The target is tRNA 5-hydroxyuridine methyltransferase from Heyndrickxia.

Target sequence: MNGPVEAYIEQLMQKKDPLFEEMASFAKSEHIPIMDPIGVETLCQLLRIQKPESVLEIGTAIGYSALKMADALPDVKIVTIEREEERVAQANAYFARTPLSRRIRLLKGDALSSDVIQKARELGPYDAIFIDAAKGQYRKFFDSFTPLLREKGCVYTDNVLFKGLVVQDFIAKKQVSNLVRKIRSYNEWLMQHEQFITAIFPVGDGLAVSMKR

Starting minibinder sequence: NRDDEAFLEYAREMLDTGSEDDDHIIIQIADWLENEAEDEPSKDSPRARSLRALVARIRVLLVEDDERQAAQ

Here is the predicted structure of the unmutated complex.
Amino acid sequence: MNGPVEAYIEQLMQKKDPLFEEMASFAKSEHIPIMDPIGVETLCQLLRIQKPESVLEIGTAIGYSALKMADALPDVKIVTIEREEERVAQANAYFARTPLSRRIRLLKGDALSSDVIQKARELGPYDAIFIDAAKGQYRKFFDSFTPLLREKGCVYTDNVLFKGLVVQDFIAKKQVSNLVRKIRSYNEWLMQHEQFITAIFPVGDGLAVSMKR
Amino acid sequence: NRDDEAFLEYAREMLDTGSEDDDHIIIQIADWLENEAEDEPSKDSPRARSLRALVARIRVLLVEDDERQAAQ
Repeated sequence: MNGPVEAYIEQLMQKKDPLFEEMASFAKSEHIPIMDPIGVETLCQLLRIQKPESVLEIGTAIGYSALKMADALPDVKIVTIEREEERVAQANAYFARTPLSRRIRLLKGDALSSDVIQKARELGPYDAIFIDAAKGQYRKFFDSFTPLLREKGCVYTDNVLFKGLVVQDFIAKKQVSNLVRKIRSYNEWLMQHEQFITAIFPVGDGLAVSMKR
Repeated sequence: NRDDEAFLEYAREMLDTGSEDDDHIIIQIADWLENEAEDEPSKDSPRARSLRALVARIRVLLVEDDERQAAQ
């Protein structure tokens, strides 16, 4: 559980759209990871400030963040990539239920495959890239897609702090310690990147915001 | 293997005594391990099969935890 400050903030947030409530409930019951509520609102507010015309999302899942971004930015065009067939089907089912999806293009496939990268290039370039998939691959996603980022564009990476696990002593669970090391490695590399200015925000699961020079 | 059993014991304890944040962490770890299996050079490698087997067991724990919560 987030602390009492986070709970207070969540109480103040209005959750009036029945579709988003249904998607959040579905994700909870099916154990599908979606962005933390404060995290997604922070992302959307930063995007409202940046005012991108186009966003590339890596990791559609069931479409929750893609729809949230489309809702927050009435004129934005979103390209989103998902490799899992079941998730693509679930996202498309939700997309069919709202006009927000008119501004969303879902690409099915592995984001690191040449075919998907070429399709993303044809639909680009982008003002913002949102990385929210396969945490062991963050650096590869960053390197593969930032060539498609416009001048002064931004990269947003979700889940870079993993609710604080990135700073805890490793426990005797090898699987957890290996994942945490990969996140730490990405964070260190990102903060030292010569072509981006990065701030890490300790909100939700952790959000890194990297501005291209 | 013993690392898998140690993790499952850890997950069981977190789900049994934890909050929604602890459930969220376990869900994210299962998703990461599934992605690790998918990222293997061969999708049918021994490591990929072992990871998917572990993920399946974690998901069973999540369903059992949901059923316990609903019974309360």

All structures and binding outcomes described here were computed, and none was measured.

## Mutant 1: E34→K

Compared with the starting design, E34→K was predicted to enhance affinity. The glutamate, on the binder's second helix, had no steady partner, whereas lysine formed a salt bridge with the target's E84. That attraction probably outweighed the cost of sitting near the target's positive R87. This mutant became the parent, the design on which further swaps were made.

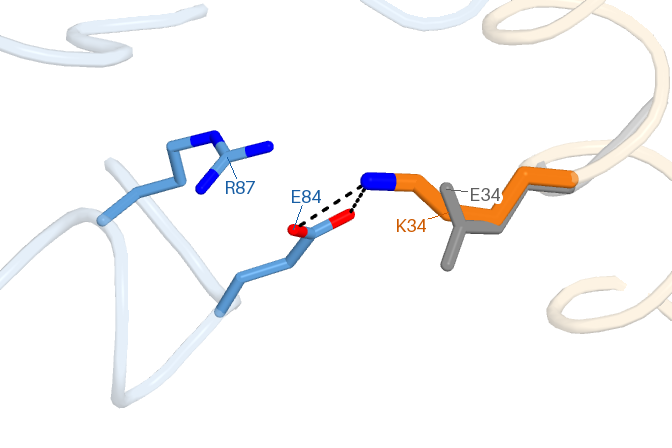
E34→K beside target E84 and R87, with the old side chain in gray, the new one in orange and target residues in blue. Throughout, dashed lines are the polar contacts of just the one model drawn; a bond that most other predictions lack is treated as absent in the text.

## Mutant 2: D3→Y

Consider D3→Y. Relative to the parent, predicted affinity was neither raised nor lowered. On the binder's first helix, aspartate had only grazed the target's K174, while the larger tyrosine rested against it. The added contact apparently counted for little, and D3 stayed.

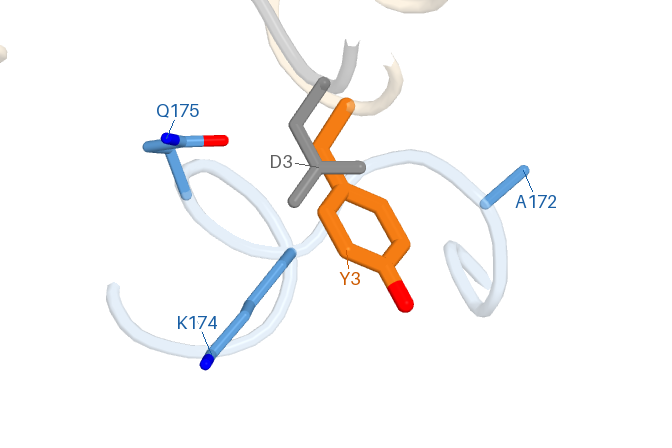
D3→Y with target A172, K174 and Q175.

## Mutant 3: N35→H

The modeled complex suggested that N35→H did not change binding. This second-helix position stayed against the target's A134, but its hydrogen bond moved from the target's R83 to neighboring E84. It looked like an even trade between polar partners, and the parent kept N35.

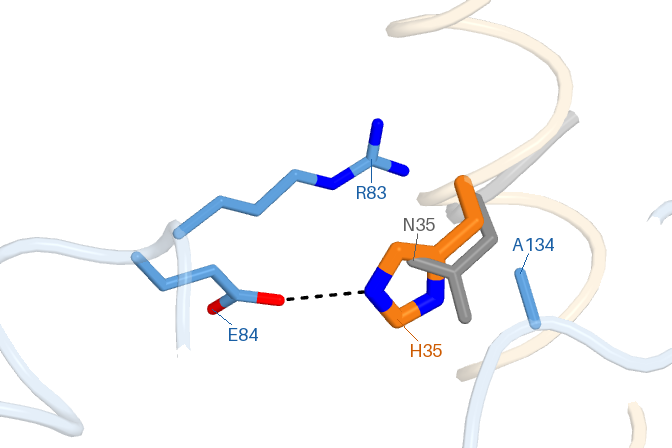
N35→H among target R83, E84 and A134.

## Mutant 4: L33→T

L33→T was predicted to preserve the parent's affinity. Leucine, on the second helix, had leaned on the target's Q175, and threonine hydrogen-bonded to it instead. The binder's E36 also bonded to Q175 but lost its salt bridge with the target's K182, so gains and losses may have canceled. The swap was not kept.

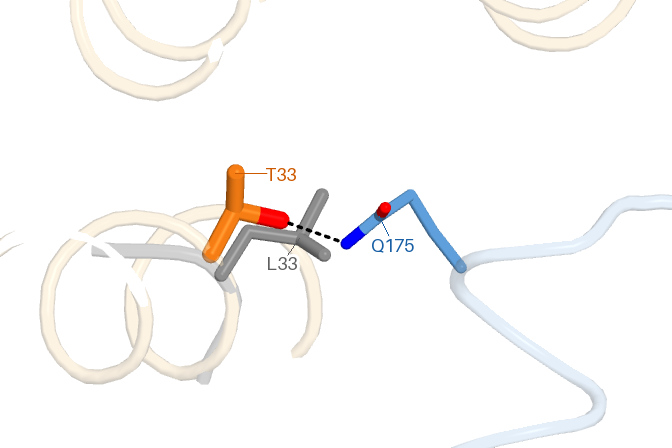
L33→T next to target Q175.

## Mutant 5: L33→F

With L33→F, computed affinity was neither higher nor lower than the parent's. The aromatic ring reached beyond the target's Q175 to its K173 and V176, while the binder's H24 stopped resting against the target's D205. Broader coverage at position 33 brought no clear benefit, so leucine remained.

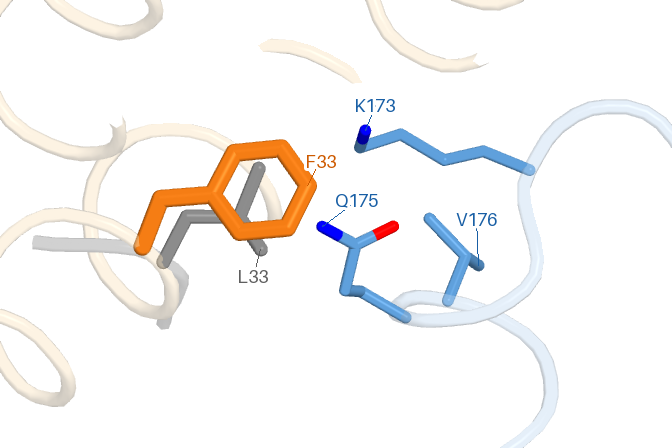
L33→F with target K173, Q175 and V176.

## Mutant 6: D21→G

In the model, D21→G left binding unchanged. Removing this second-helix side chain gave up contacts with the target's M1 and N2 and a salt bridge to its K163. A new bridge between the binder's D23 and the target's K28 may have compensated, or the original contacts may have been worth little. D21 stayed.

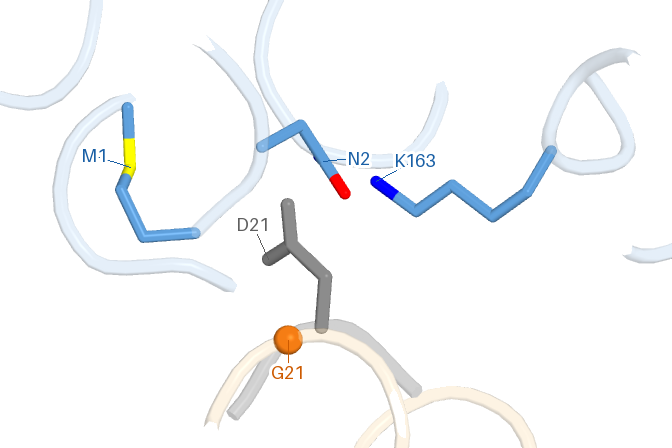
D21→G near target M1, N2 and K163.

## Mutant 7: W32→Y

Compared with the parent, W32→Y was predicted to enhance affinity. On the second helix, tryptophan had touched the target's K135, F162, L179 and I183, and tyrosine kept only L179, so the local contacts did not explain the gain. The smaller ring may have let the binder settle differently: its D3, F7 and I25 gained contacts with the target's K174, Q175 and L165, respectively, although F7 left the target's K173. The swap was carried forward.

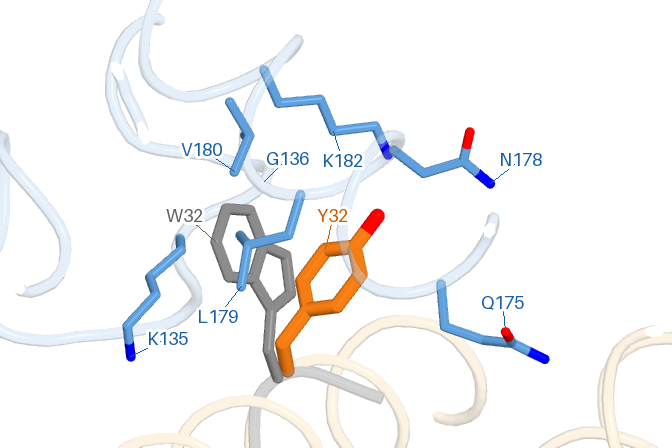
W32→Y amid target residues including K135, L179 and K182.

## Mutant 8: D3→S

Next came D3→S, and predicted affinity stayed level with the new parent's. The binder's D3 now had a salt bridge to the target's K174 and a backbone hydrogen bond to its Q175. Serine lost the bridge but still bonded to Q175, suggesting that the charge was dispensable. The parent was unchanged.

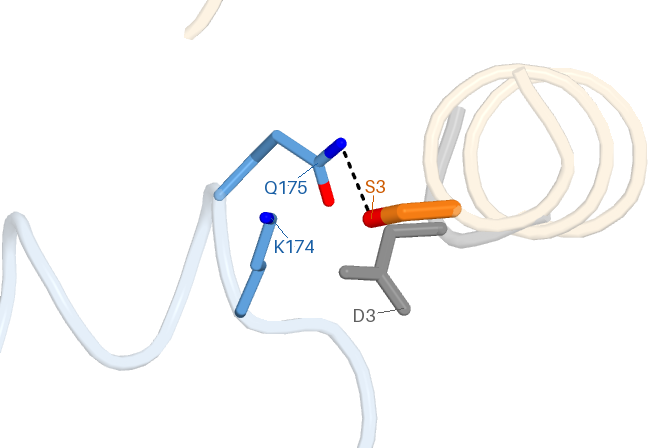
D3→S beside target K174 and Q175.

## Mutant 9: I29→L

The modeled complex suggested that I29→L neither tightened nor loosened binding. Leucine is as large and hydrophobic as isoleucine, and from the second helix it nestled against the same target residues, F162 and V176. The binder's Y32 gained a hydrogen bond to the target's K182, to no evident advantage. I29 stayed.

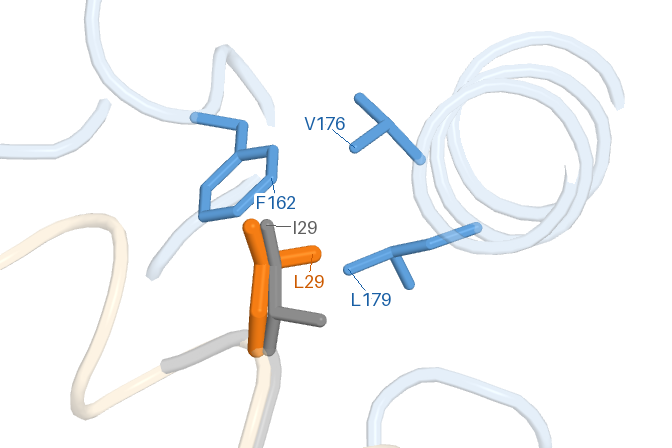
I29→L with target F162, V176 and L179.

## Mutant 10: I27→K

I27→K was predicted to reduce affinity relative to the parent. Isoleucine, on the second helix, had covered the rings of the target's H31 and P33, but lysine touched only H31. A charged, flexible side chain was probably a poorer match for that surface. The binder's D3 also lost its bridge to the target's K174, and binder D39 its contact with target Q137. The swap was dropped.

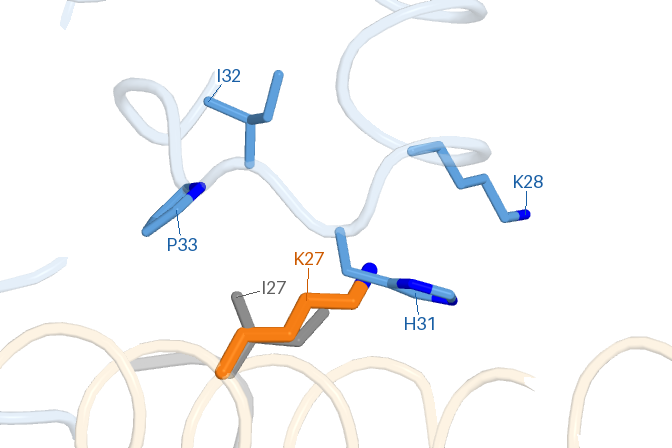
I27→K near target K28, H31, I32 and P33.

## Mutant 11: A6→V

Consider A6→V, which neither raised nor lowered predicted affinity. Alanine, on the first helix, had sat against the target's K173, while valine merely brushed that residue and the adjacent A172. The extra bulk found no snugger fit, and the parent kept A6.

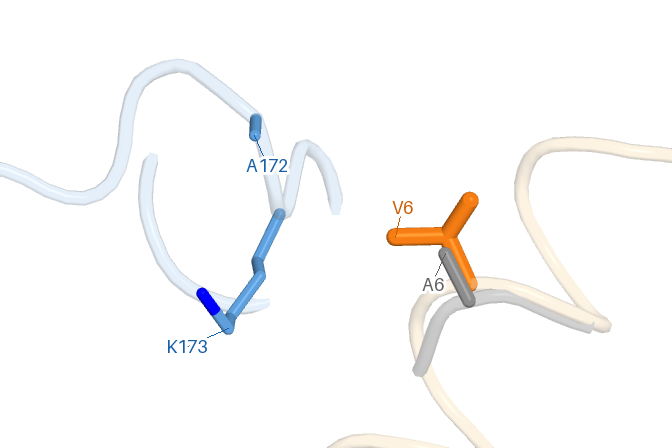
A6→V beside target A172 and K173.

## Mutant 12: D3→P

Modeling indicated that D3→P did not change binding. Proline gave up the salt bridge to the target's K174 but retained the backbone hydrogen bond to its Q175. As with tyrosine and serine, the side chain this close to the start of the helix seemed to matter little. D3 remained.

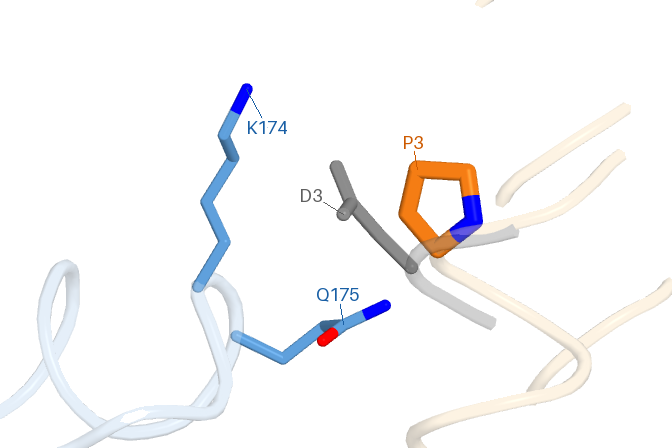
D3→P with target K174 and Q175.

## Mutant 13: E38→L

Compared with the parent, E38→L was predicted to enhance affinity. The second-helix glutamate had rested on the target's R83, and leucine lay against both R83 and E84. A nonpolar side chain could plausibly cover their hydrocarbon stems without bringing negative charge near E84. The binder's K34 also settled against that glutamate, and its Y32 hydrogen-bonded to the target's K182. This mutant became the parent.

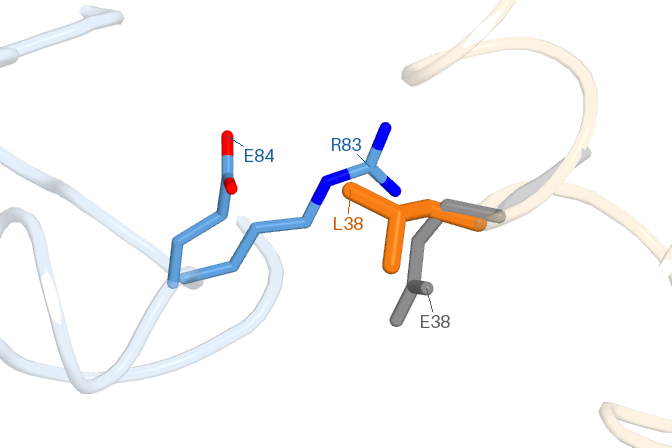
E38→L alongside target R83 and E84.

## Mutant 14: I29→Y

With I29→Y, computed affinity fell below the parent's. Tyrosine kept contact with the target's V176, reached its L179 and hydrogen-bonded to the backbone of its Q175, but left its F162. The binder's A6 and L33 also lost touch with target K173 and Q175, respectively. Since leucine had been tolerated, the bulky, rigid ring may have been the problem. The swap was discarded.

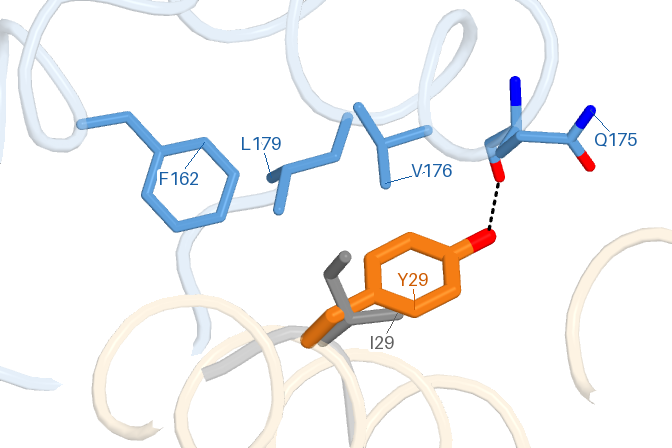
I29→Y among target F162, Q175, V176 and L179.

## Mutant 15: Y10→W + I29→M

The modeled complex suggested that Y10→W + I29→M tightened binding. On the first helix, tryptophan kept tyrosine's contact with the target's K173 and extended to its V176. Methionine held on to the target's F162 and V176 and added its Q175. Fuller packing around V176 could explain the gain, but neither swap was tried alone, so neither could take the credit. Both were carried forward.

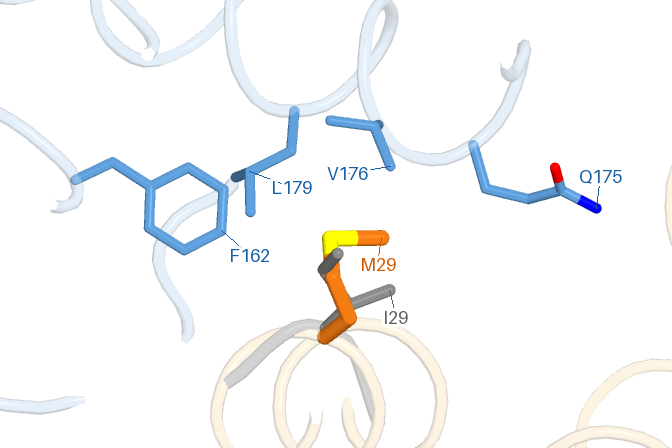
I29→M with target F162, Q175, V176 and L179.

## Mutant 16: H24→Y

H24→Y was predicted to preserve the new parent's affinity. Tyrosine took over histidine's role on the second helix, lying against the target's K163 and hydrogen-bonding to its D205. It also pressed against D205, while the binder's D31 lost a salt bridge to the target's K135. Either polar ring seemed adequate, and H24 stayed.

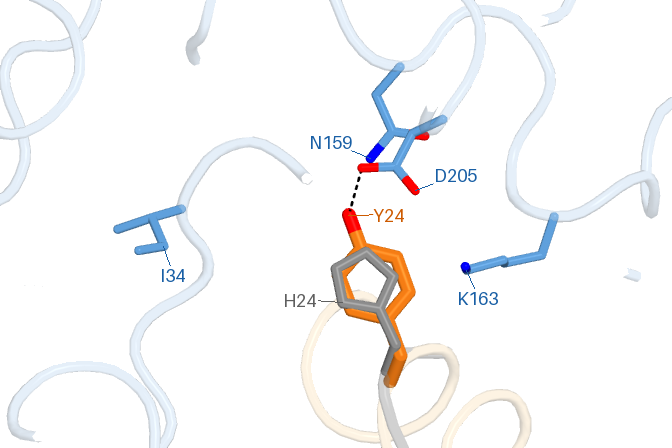
H24→Y near target I34, N159, K163 and D205.

## Mutant 17: E20→K

Consider the charge reversal E20→K. Predicted affinity was neither raised nor lowered. Glutamate, on the second helix, had touched the target's M1, whereas lysine found no lasting partner, and the binder's D21 lost its hydrogen bond to the M1 backbone. The target's N-terminus apparently contributed little. The swap was not kept.

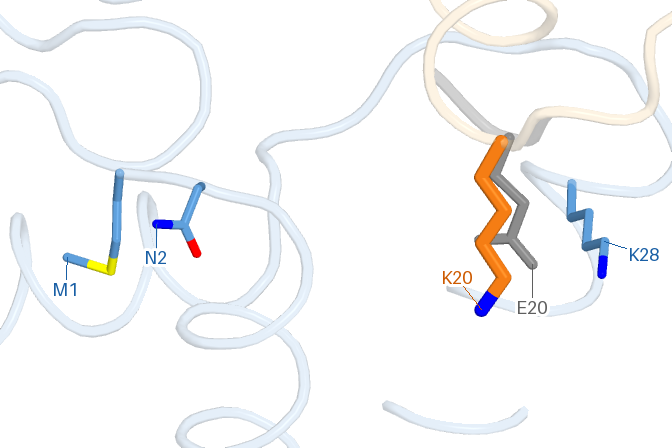
E20→K with target M1, N2 and K28.

## Mutant 18: D21→S

In the model, D21→S left binding much as it was. Serine only skimmed the target's N2 and K163, giving up aspartate's salt bridge to K163 and hydrogen bond to the target's M1. Binder E20 gained a bridge to target K28, while binder H24 and D31 lost polar links to target D205 and K135. As with glycine, a new bridge may have offset the losses. D21 stayed.

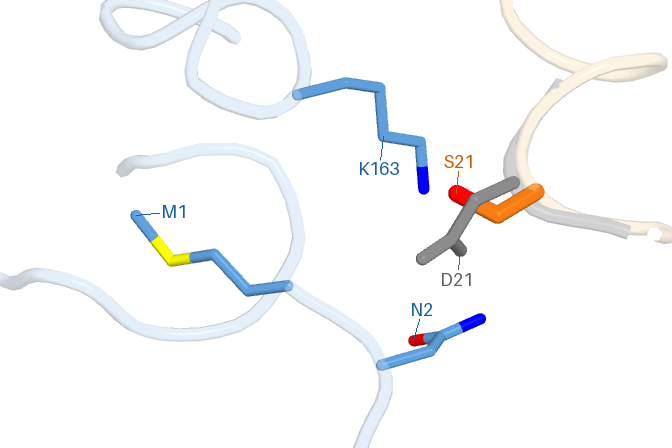
D21→S beside target M1, N2 and K163.

## What this target wants

The best design was mutant 15, carrying Y10→W + I29→M + W32→Y + E34→K + E38→L. It was predicted to bind far better than the start, with a confidently modeled interface.

Final sequence: NRDDEAFLEWAREMLDTGSEDDDHIIIQMADYLKNEALDEPSKDSPRARSLRALVARIRVLLVEDDERQAAQ

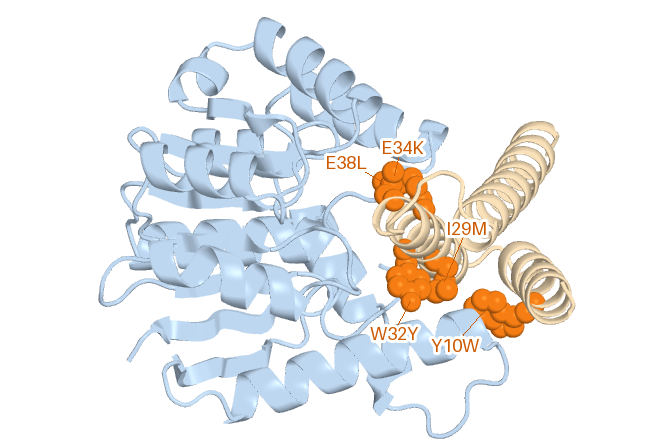
The whole final complex, with the target in pale blue, the binder in pale orange and side chains that differ from the start as orange spheres.

The binder's second helix carried most of the interface. Facing the target's R83 and E84, the predictions favored lysine at binder position 34 and leucine at 38 over glutamate at either. At 32, beside the target's L179, they preferred tyrosine to tryptophan. Against the target's F162 and V176, they favored a nonaromatic hydrophobic side chain at 29, with the best result coming from methionine paired with tryptophan at 10.

Binder positions 24 and 35 supplied hydrogen bonds and each accepted another polar side chain. The binder's Q28 and D39 also made polar contacts but were never varied. Positions 3, 6, 20, 21 and 33 tolerated every swap tried, so gaining or losing a contact was a poor guide by itself. The predictions argued against lysine in place of the hydrophobic isoleucine at 27, over the target's H31 and P33, and against a bulky tyrosine at 29.